# Shaping a minibinder to a DUF5615 domain

The surface covered by this binder was made of several loops and the helices beside them, with a hydrophobic stretch bordered by acidic and basic side chains. It belonged to a DUF5615 domain-containing protein from Pseudonocardiales. All structures and binding outcomes here were computed, and none came from an assay.

Target sequence: MTASLLLDEMFPHTLADTLRDKGHDVTAVLAMVELVGRDDATVLDAARAAGRCLVTENVRDFALLARYTRHAGILFVAARRWPKTRAALPRLANALHETVAAGRLPGPDDRRWLT

Starting binder, 76 residues: SLPEVYQGALAVLYEGPELARAFAEALVAEARRTGEPPEEIARRVIKRLKRRMPVKRERLDRVLRSALAELRRLGQ

Here is the predicted structure of the unmutated complex.
Amino acid sequence: MTASLLLDEMFPHTLADTLRDKGHDVTAVLAMVELVGRDDATVLDAARAAGRCLVTENVRDFALLARYTRHAGILFVAARRWPKTRAALPRLANALHETVAAGRLPGPDDRRWLT
Amino acid sequence: SLPEVYQGALAVLYEGPELARAFAEALVAEARRTGEPPEEIARRVIKRLKRRMPVKRERLDRVLRSALAELRRLGQ
């Protein structure tokens, strides 16, 4: 099973590369000139319009937006659980891959935590 | 480019200050494109990351200080 994902700006773009190698359709805010530096509502709406689950560590802002805005799913990543150093990125990528493979990715207007 | 500036900031944050030269070079390139001083770009980017990331603000302050030090060296 594969998924369509948008990675928020706090994720190194190499995470997107690793997930693509695993067969996922992944874009990143940091690869999109039109989204870099834009507000959360713009990022969430871009994810919705493209049918992509948003992956983010910004729980507070996106949980608030999700109350008032339709979206294609939000997967929250706890920064304390998931370091993003070069050495740690493969573990994060595998956790994301396994979440998709197990059918645990949030659906439209739903929110979940990466476990 | 602005994407490269953010990538450079994250690299210093996650991997350490030895990557600050690459971050500063990205800042200079973006400054040339926009006409904005690279120091102001760095401050704006770090301020945004402080607001959006659940990391201690002191860590991002160190990223900024590393970038400013490298920008002084490149301006020589």

The binder's first helix lay along the target's Met10, Pro12, Leu30 and Val36 and reached Lys84 to Arg86, while arginines on its third helix met the target's Glu9. Each variant was made from, and compared with, the current lead, meaning the best design so far.

## The first helix and the Met10 loop

Predicted affinity with leucine in place of the binder's Tyr14 and phenylalanine in place of Leu19 stood far below that of the starting design. Tyr14 had hydrogen-bonded to the backbone of the target's Met10 and rested against Pro12 and Lys84, whereas Leu19 had no steady contact. The variant yielded no reliable pose, and neither substitution could be singled out.

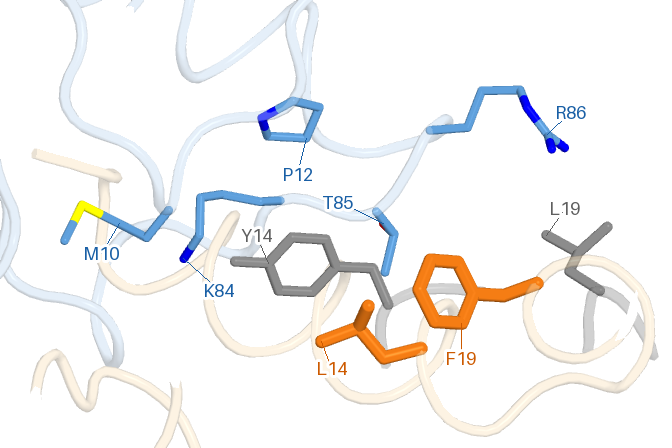
Leucine at 14 and phenylalanine at 19, laid onto the earlier pose near Met10, Pro12 and Lys84, with old side chains gray, new ones orange and target residues blue. The close-ups each come from a single predicted structure, whose polar contacts are dashed; only those that persist from model to model count as bonds in the text.

Introduced together, phenylalanine in place of Tyr14 and tyrosine in place of Met53 were a large setback for predicted binding. Phenylalanine lacks tyrosine's hydrogen-bonding hydroxyl, and the binder's Met53, which had touched the target's Met10, gave way to a rigid ring. Either might have mattered, but the pose was too uncertain to tell.

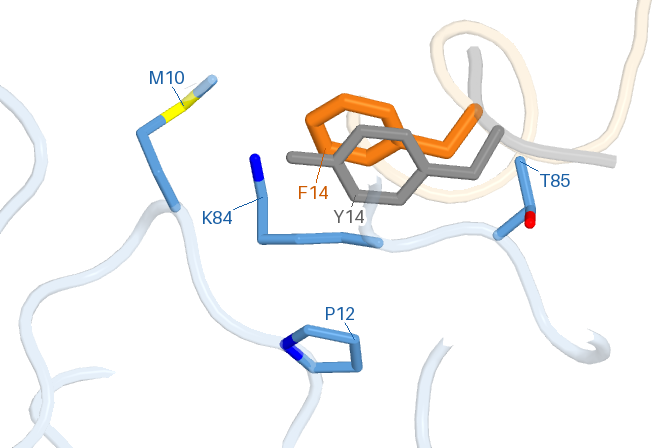
Phenylalanine in place of Tyr14, beside the target's Met10, Pro12 and Lys84.

With isoleucine in place of Leu10, the binder was predicted to underperform the current lead. The side chain moved from the target's Met10 to Pro12 and Leu30. The binder's Gln7 lost its hydrogen bond to His13, and Tyr14 switched its bond from the Met10 backbone to Lys84. Isoleucine branches closer to the backbone, which may have shifted how the helix sat.

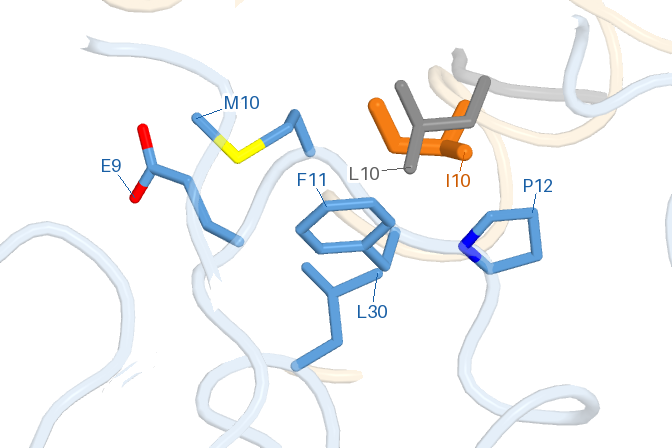
Isoleucine in place of Leu10, near the target's Met10, Pro12 and Leu30.

When leucine alone went in place of Tyr14, computed binding went down. Leucine still touched the target's Pro12 and Lys84 but could not supply the hydrogen bond, suggesting that hydrophobic contact was only part of tyrosine's job. The steeper drop in the first variant implied that Phe19 had added harm there.

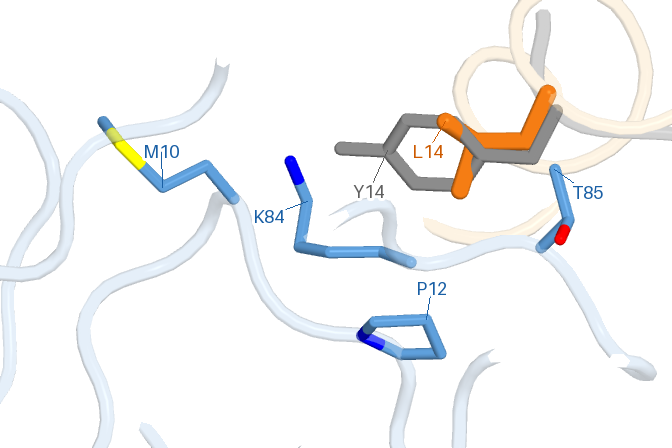
Leucine in place of Tyr14, with the target's Met10, Pro12 and Lys84.

## The flanking contacts, from Glu9 to Arg86

Modelled affinity with valine in place of Tyr14 and serine in place of Arg48 fell far below that of the current lead, and no trustworthy pose emerged. Arg48 had formed a salt bridge with the target's Glu9 and hydrogen bonds to the backbone of Gly37 and Arg38. Serine is short and uncharged, so this pair probably gave up polar anchors on separate helices.

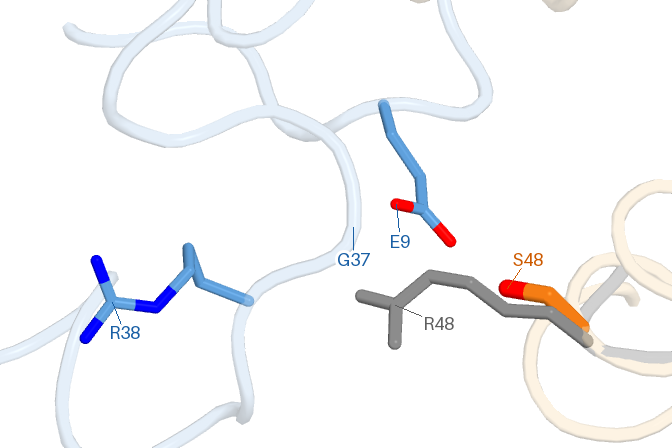
Serine in place of Arg48, laid onto the earlier pose beside the target's Glu9, Gly37 and Arg38.

Introduced together, isoleucine in place of Leu10 and tyrosine in place of Lys56 were an improvement for predicted binding. Lys56 had made no steady contact, but the tyrosine lay against the target's Lys84, whose long carbon chain can support a ring. Ile10 touched the target's Met10, Pro12 and Leu30. Since isoleucine alone had been unfavorable, the gain pointed to Tyr56. This variant became the current lead, keeping both substitutions.

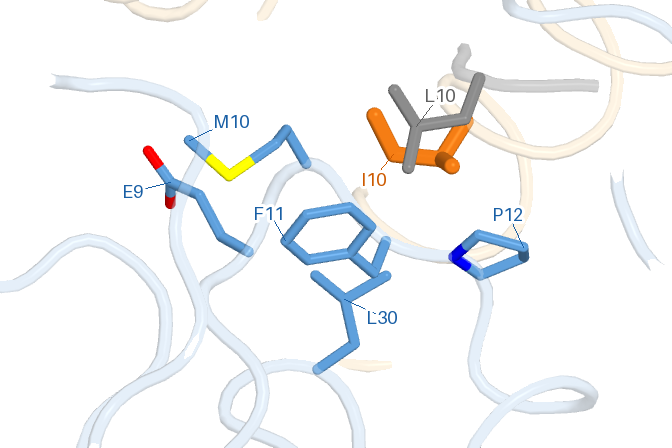
Isoleucine in place of Leu10, among the target's Met10, Pro12 and Leu30.

With proline in place of Glu15, the binder was predicted to underperform the current lead by a wide margin, and its pose was unresolved. Glu15 had only grazed the target's Arg86 in this lead, so lost contact explained little. Proline lacks a backbone amide hydrogen and may have distorted the first helix next to Tyr14.

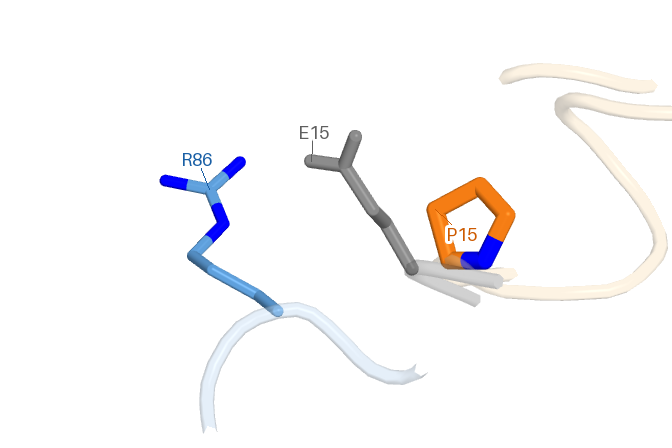
Proline in place of Glu15, near the target's Arg86.

## Along the hydrophobic face

When glycine went in place of Pro3, computed binding went up. Proline had rested on the target's Val33 and Val36, whereas glycine just brushed Leu30 and Val36. Farther along, the binder's Tyr14 regained its hydrogen bond to the Met10 backbone, and Glu15 bonded to the Arg86 backbone. Removing the rigid ring may have let the helix settle differently. Gly3 was carried forward in the current lead.

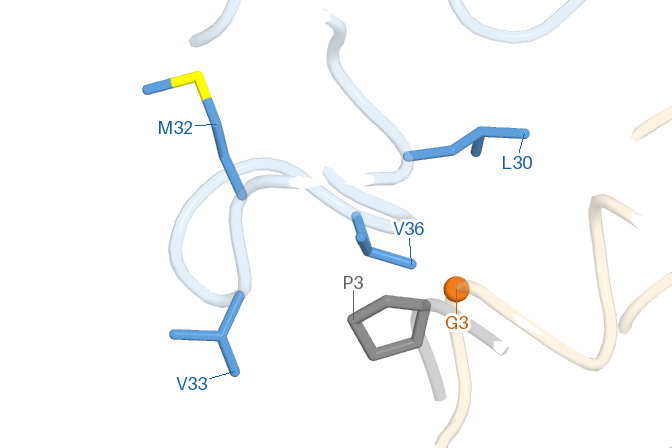
Glycine in place of Pro3, near the target's Leu30, Val33 and Val36.

Predicted affinity with leucine back in place of Ile10 stood about level with that of the current lead. The side chain traded the target's Pro12 for Met10, while the binder's Gln7 picked up Pro12. Either hydrophobic isomer seemed to serve in this setting, and Ile10 stayed.

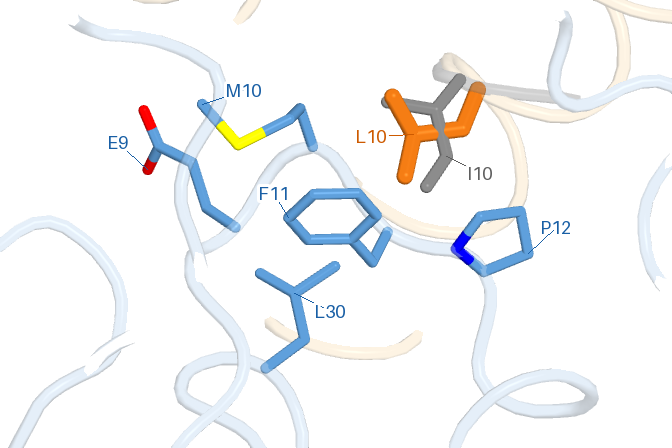
Leucine in place of Ile10, beside the target's Met10 and Pro12.

## The third and fourth helices

Introduced together, valine in place of Ile46 and phenylalanine in place of Leu49 were an improvement for modelled binding. Position 46 had no steady target contact before or after. Leu49 had touched the target's Glu9, and the larger ring also reached Met10, while the binder's Tyr6 gained Glu9 and Gly37. Fuller packing was a plausible cause, though the substitutions were never separated. Both passed into the current lead.

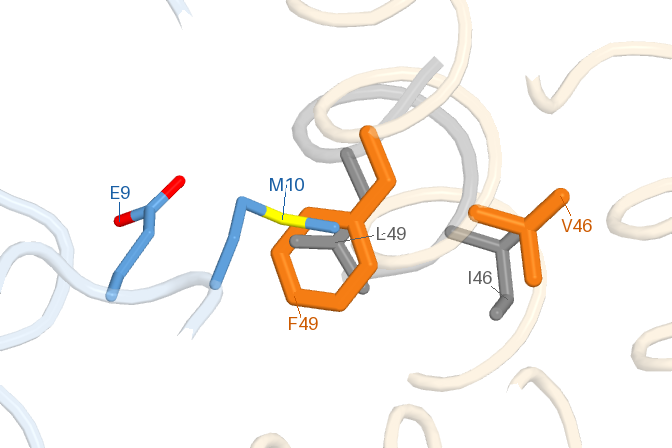
Phenylalanine in place of Leu49 and valine in place of Ile46, with the target's Glu9 and Met10.

With glutamate in place of Arg65, the binder was predicted to underperform the current lead. Neither residue made steady contact with the target. The binder's Tyr14 switched its hydrogen bond from the Met10 backbone to Lys84, but the contacts did not explain how the charge reversal acted.

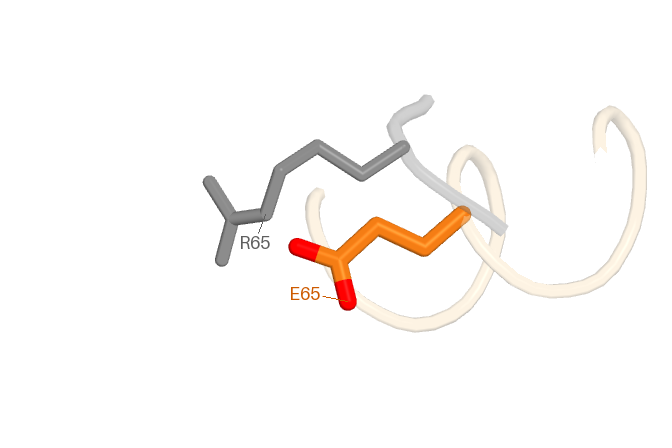
Glutamate in place of Arg65, with no target residue close enough to be drawn.

When serine went in place of Met53 and aspartate in place of Val55, computed binding went down sharply. Met53 had nestled against the target's Met10, Glu57 and Asn58, and Val55 against Arg80. Both polar replacements made only glancing contact, even with aspartate near an arginine. Lost packing probably mattered, though each substitution's share was unknown.

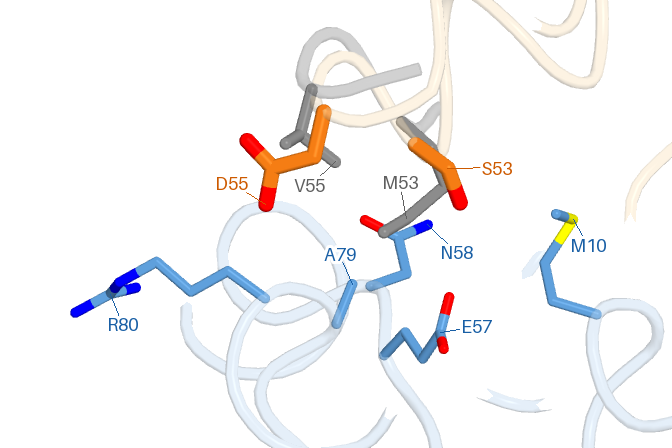
Serine in place of Met53 and aspartate in place of Val55, near the target's Met10, Glu57, Asn58 and Arg80.

## Across the interface, from Val36 to Lys84

Predicted affinity with glutamate in place of Ile10 stood below that of the current lead. Glutamate kept contact with the target's Met10 but lost Pro12, and the binder's Gln7 lost its hold on Leu30 and the His13 backbone. A charged group was presumably costly on this hydrophobic patch, despite a new salt bridge between the binder's Glu15 and the target's Arg86.

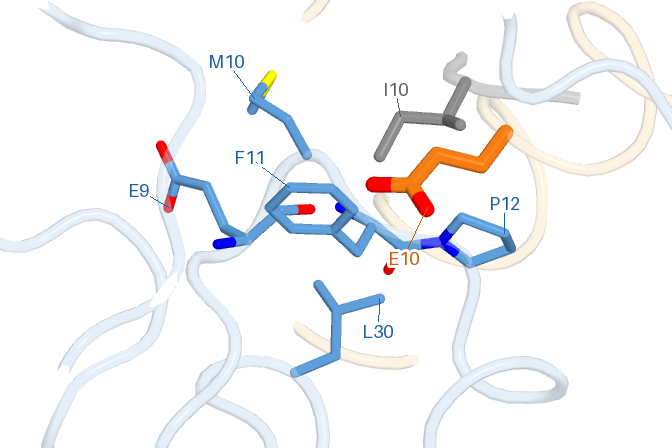
Glutamate in place of Ile10, near the target's Met10, Pro12 and Leu30.

Introduced together, alanine in place of Leu2 and lysine in place of Glu15 were a large setback for predicted binding. Alanine scarcely reached the target's Val36, on which leucine had rested. Lysine still touched Arg86 but lost Thr85 and the hydrogen bond to the Arg86 backbone. Reduced packing and repulsion between positive charges could each have contributed.

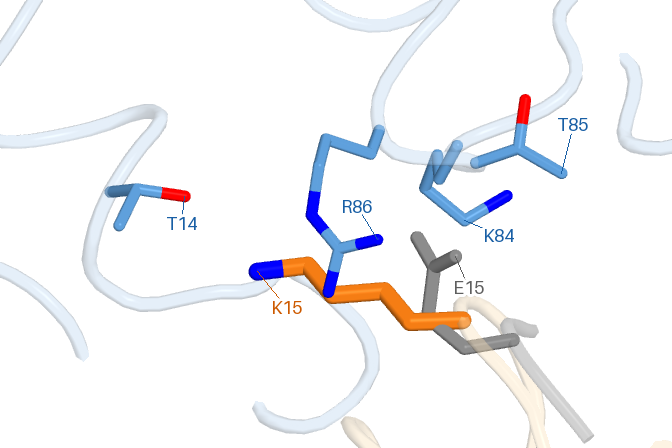
Lysine in place of Glu15, near the target's Lys84, Thr85 and Arg86.

With tryptophan in place of Tyr6 and methionine in place of Ile10, the binder was predicted to fall far short of the current lead. Tryptophan kept the target's Glu9 and Leu30 but lost Val36 and Gly37. The new methionine added the target's Phe11 and Leu30 to isoleucine's contacts, while the binder's Gln7 lost its bond to the His13 backbone. The bulkier ring and longer chain may together have displaced the helix.

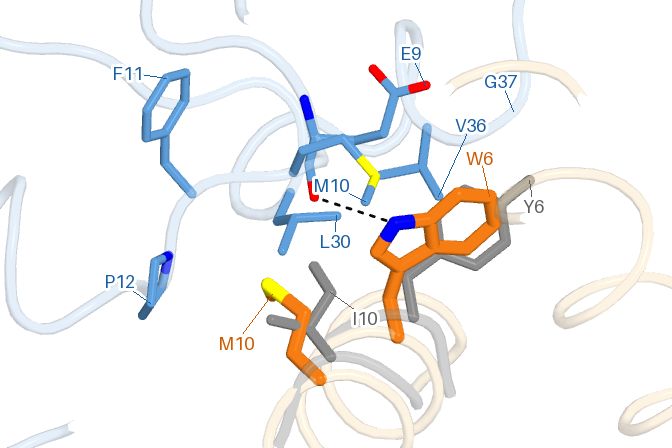
Tryptophan in place of Tyr6 and methionine in place of Ile10, near the target's Met10, Leu30 and Val36.

When glutamine went in place of Tyr56, computed binding went down steeply. In the current lead, Tyr56 had lain against the target's Met10 and Ala79 and hydrogen-bonded to Glu57 and Lys84. Glutamine, like the original lysine, found no steady contact. The site appeared to reward a ring and a polar tip together.

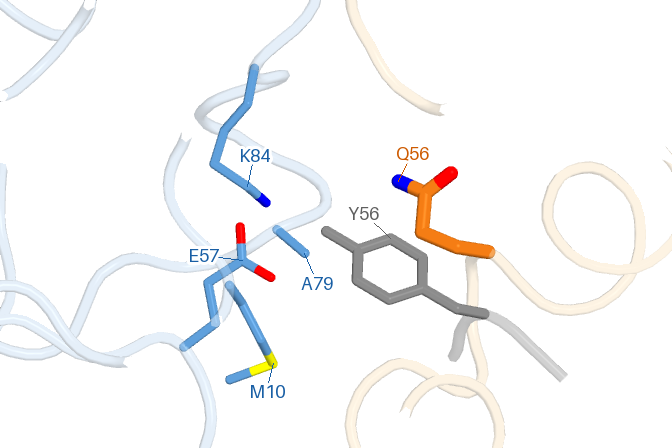
Glutamine in place of Tyr56, near the target's Met10, Glu57, Ala79 and Lys84.

## The interface as a whole

The best design overall carried Gly3, Ile10, Val46, Phe49 and Tyr56. It was predicted to bind far better than the starting design, with a confidently modelled interface.

Final binder: SLGEVYQGAIAVLYEGPELARAFAEALVAEARRTGEPPEEIARRVVKRFKRRMPVYRERLDRVLRSALAELRRLGQ

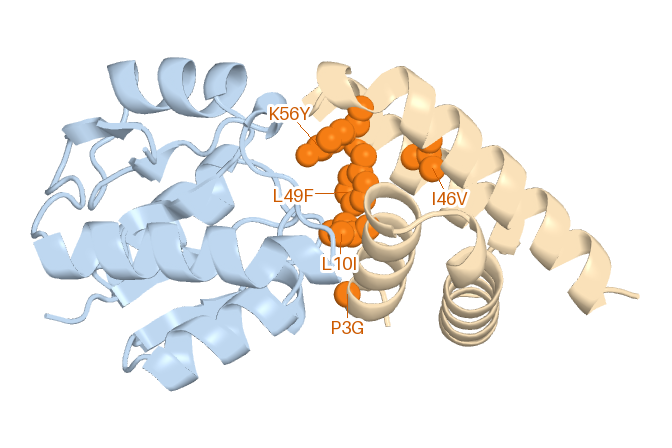
The final complex, with the target pale blue, the binder pale orange and side chains that differ from the start shown as orange spheres.

The predictions favored surrounding the target's Met10 with hydrophobic side chains and polar anchors. The clearest preferences were for tyrosine at binder positions 14 and 56, where it both packed and hydrogen-bonded, and for leucine or isoleucine at 10. Glycine was preferred to proline at 3.

Evidence from paired substitutions was less direct. It favored Leu2 and Tyr6 against the target's Val36, Phe49 and Met53 against Met10, Val55 against Arg80, and Glu15 beside Arg86. The binder's Arg48 supplied positive charge to the target's Glu9, as did Arg52, which was never varied.

The predictions argued against leucine at 14, glutamine at 56, proline at 15 and glutamate at 10 or 65. They also disfavored enlarging positions 6 and 10 together, or putting small polar residues at both 53 and 55.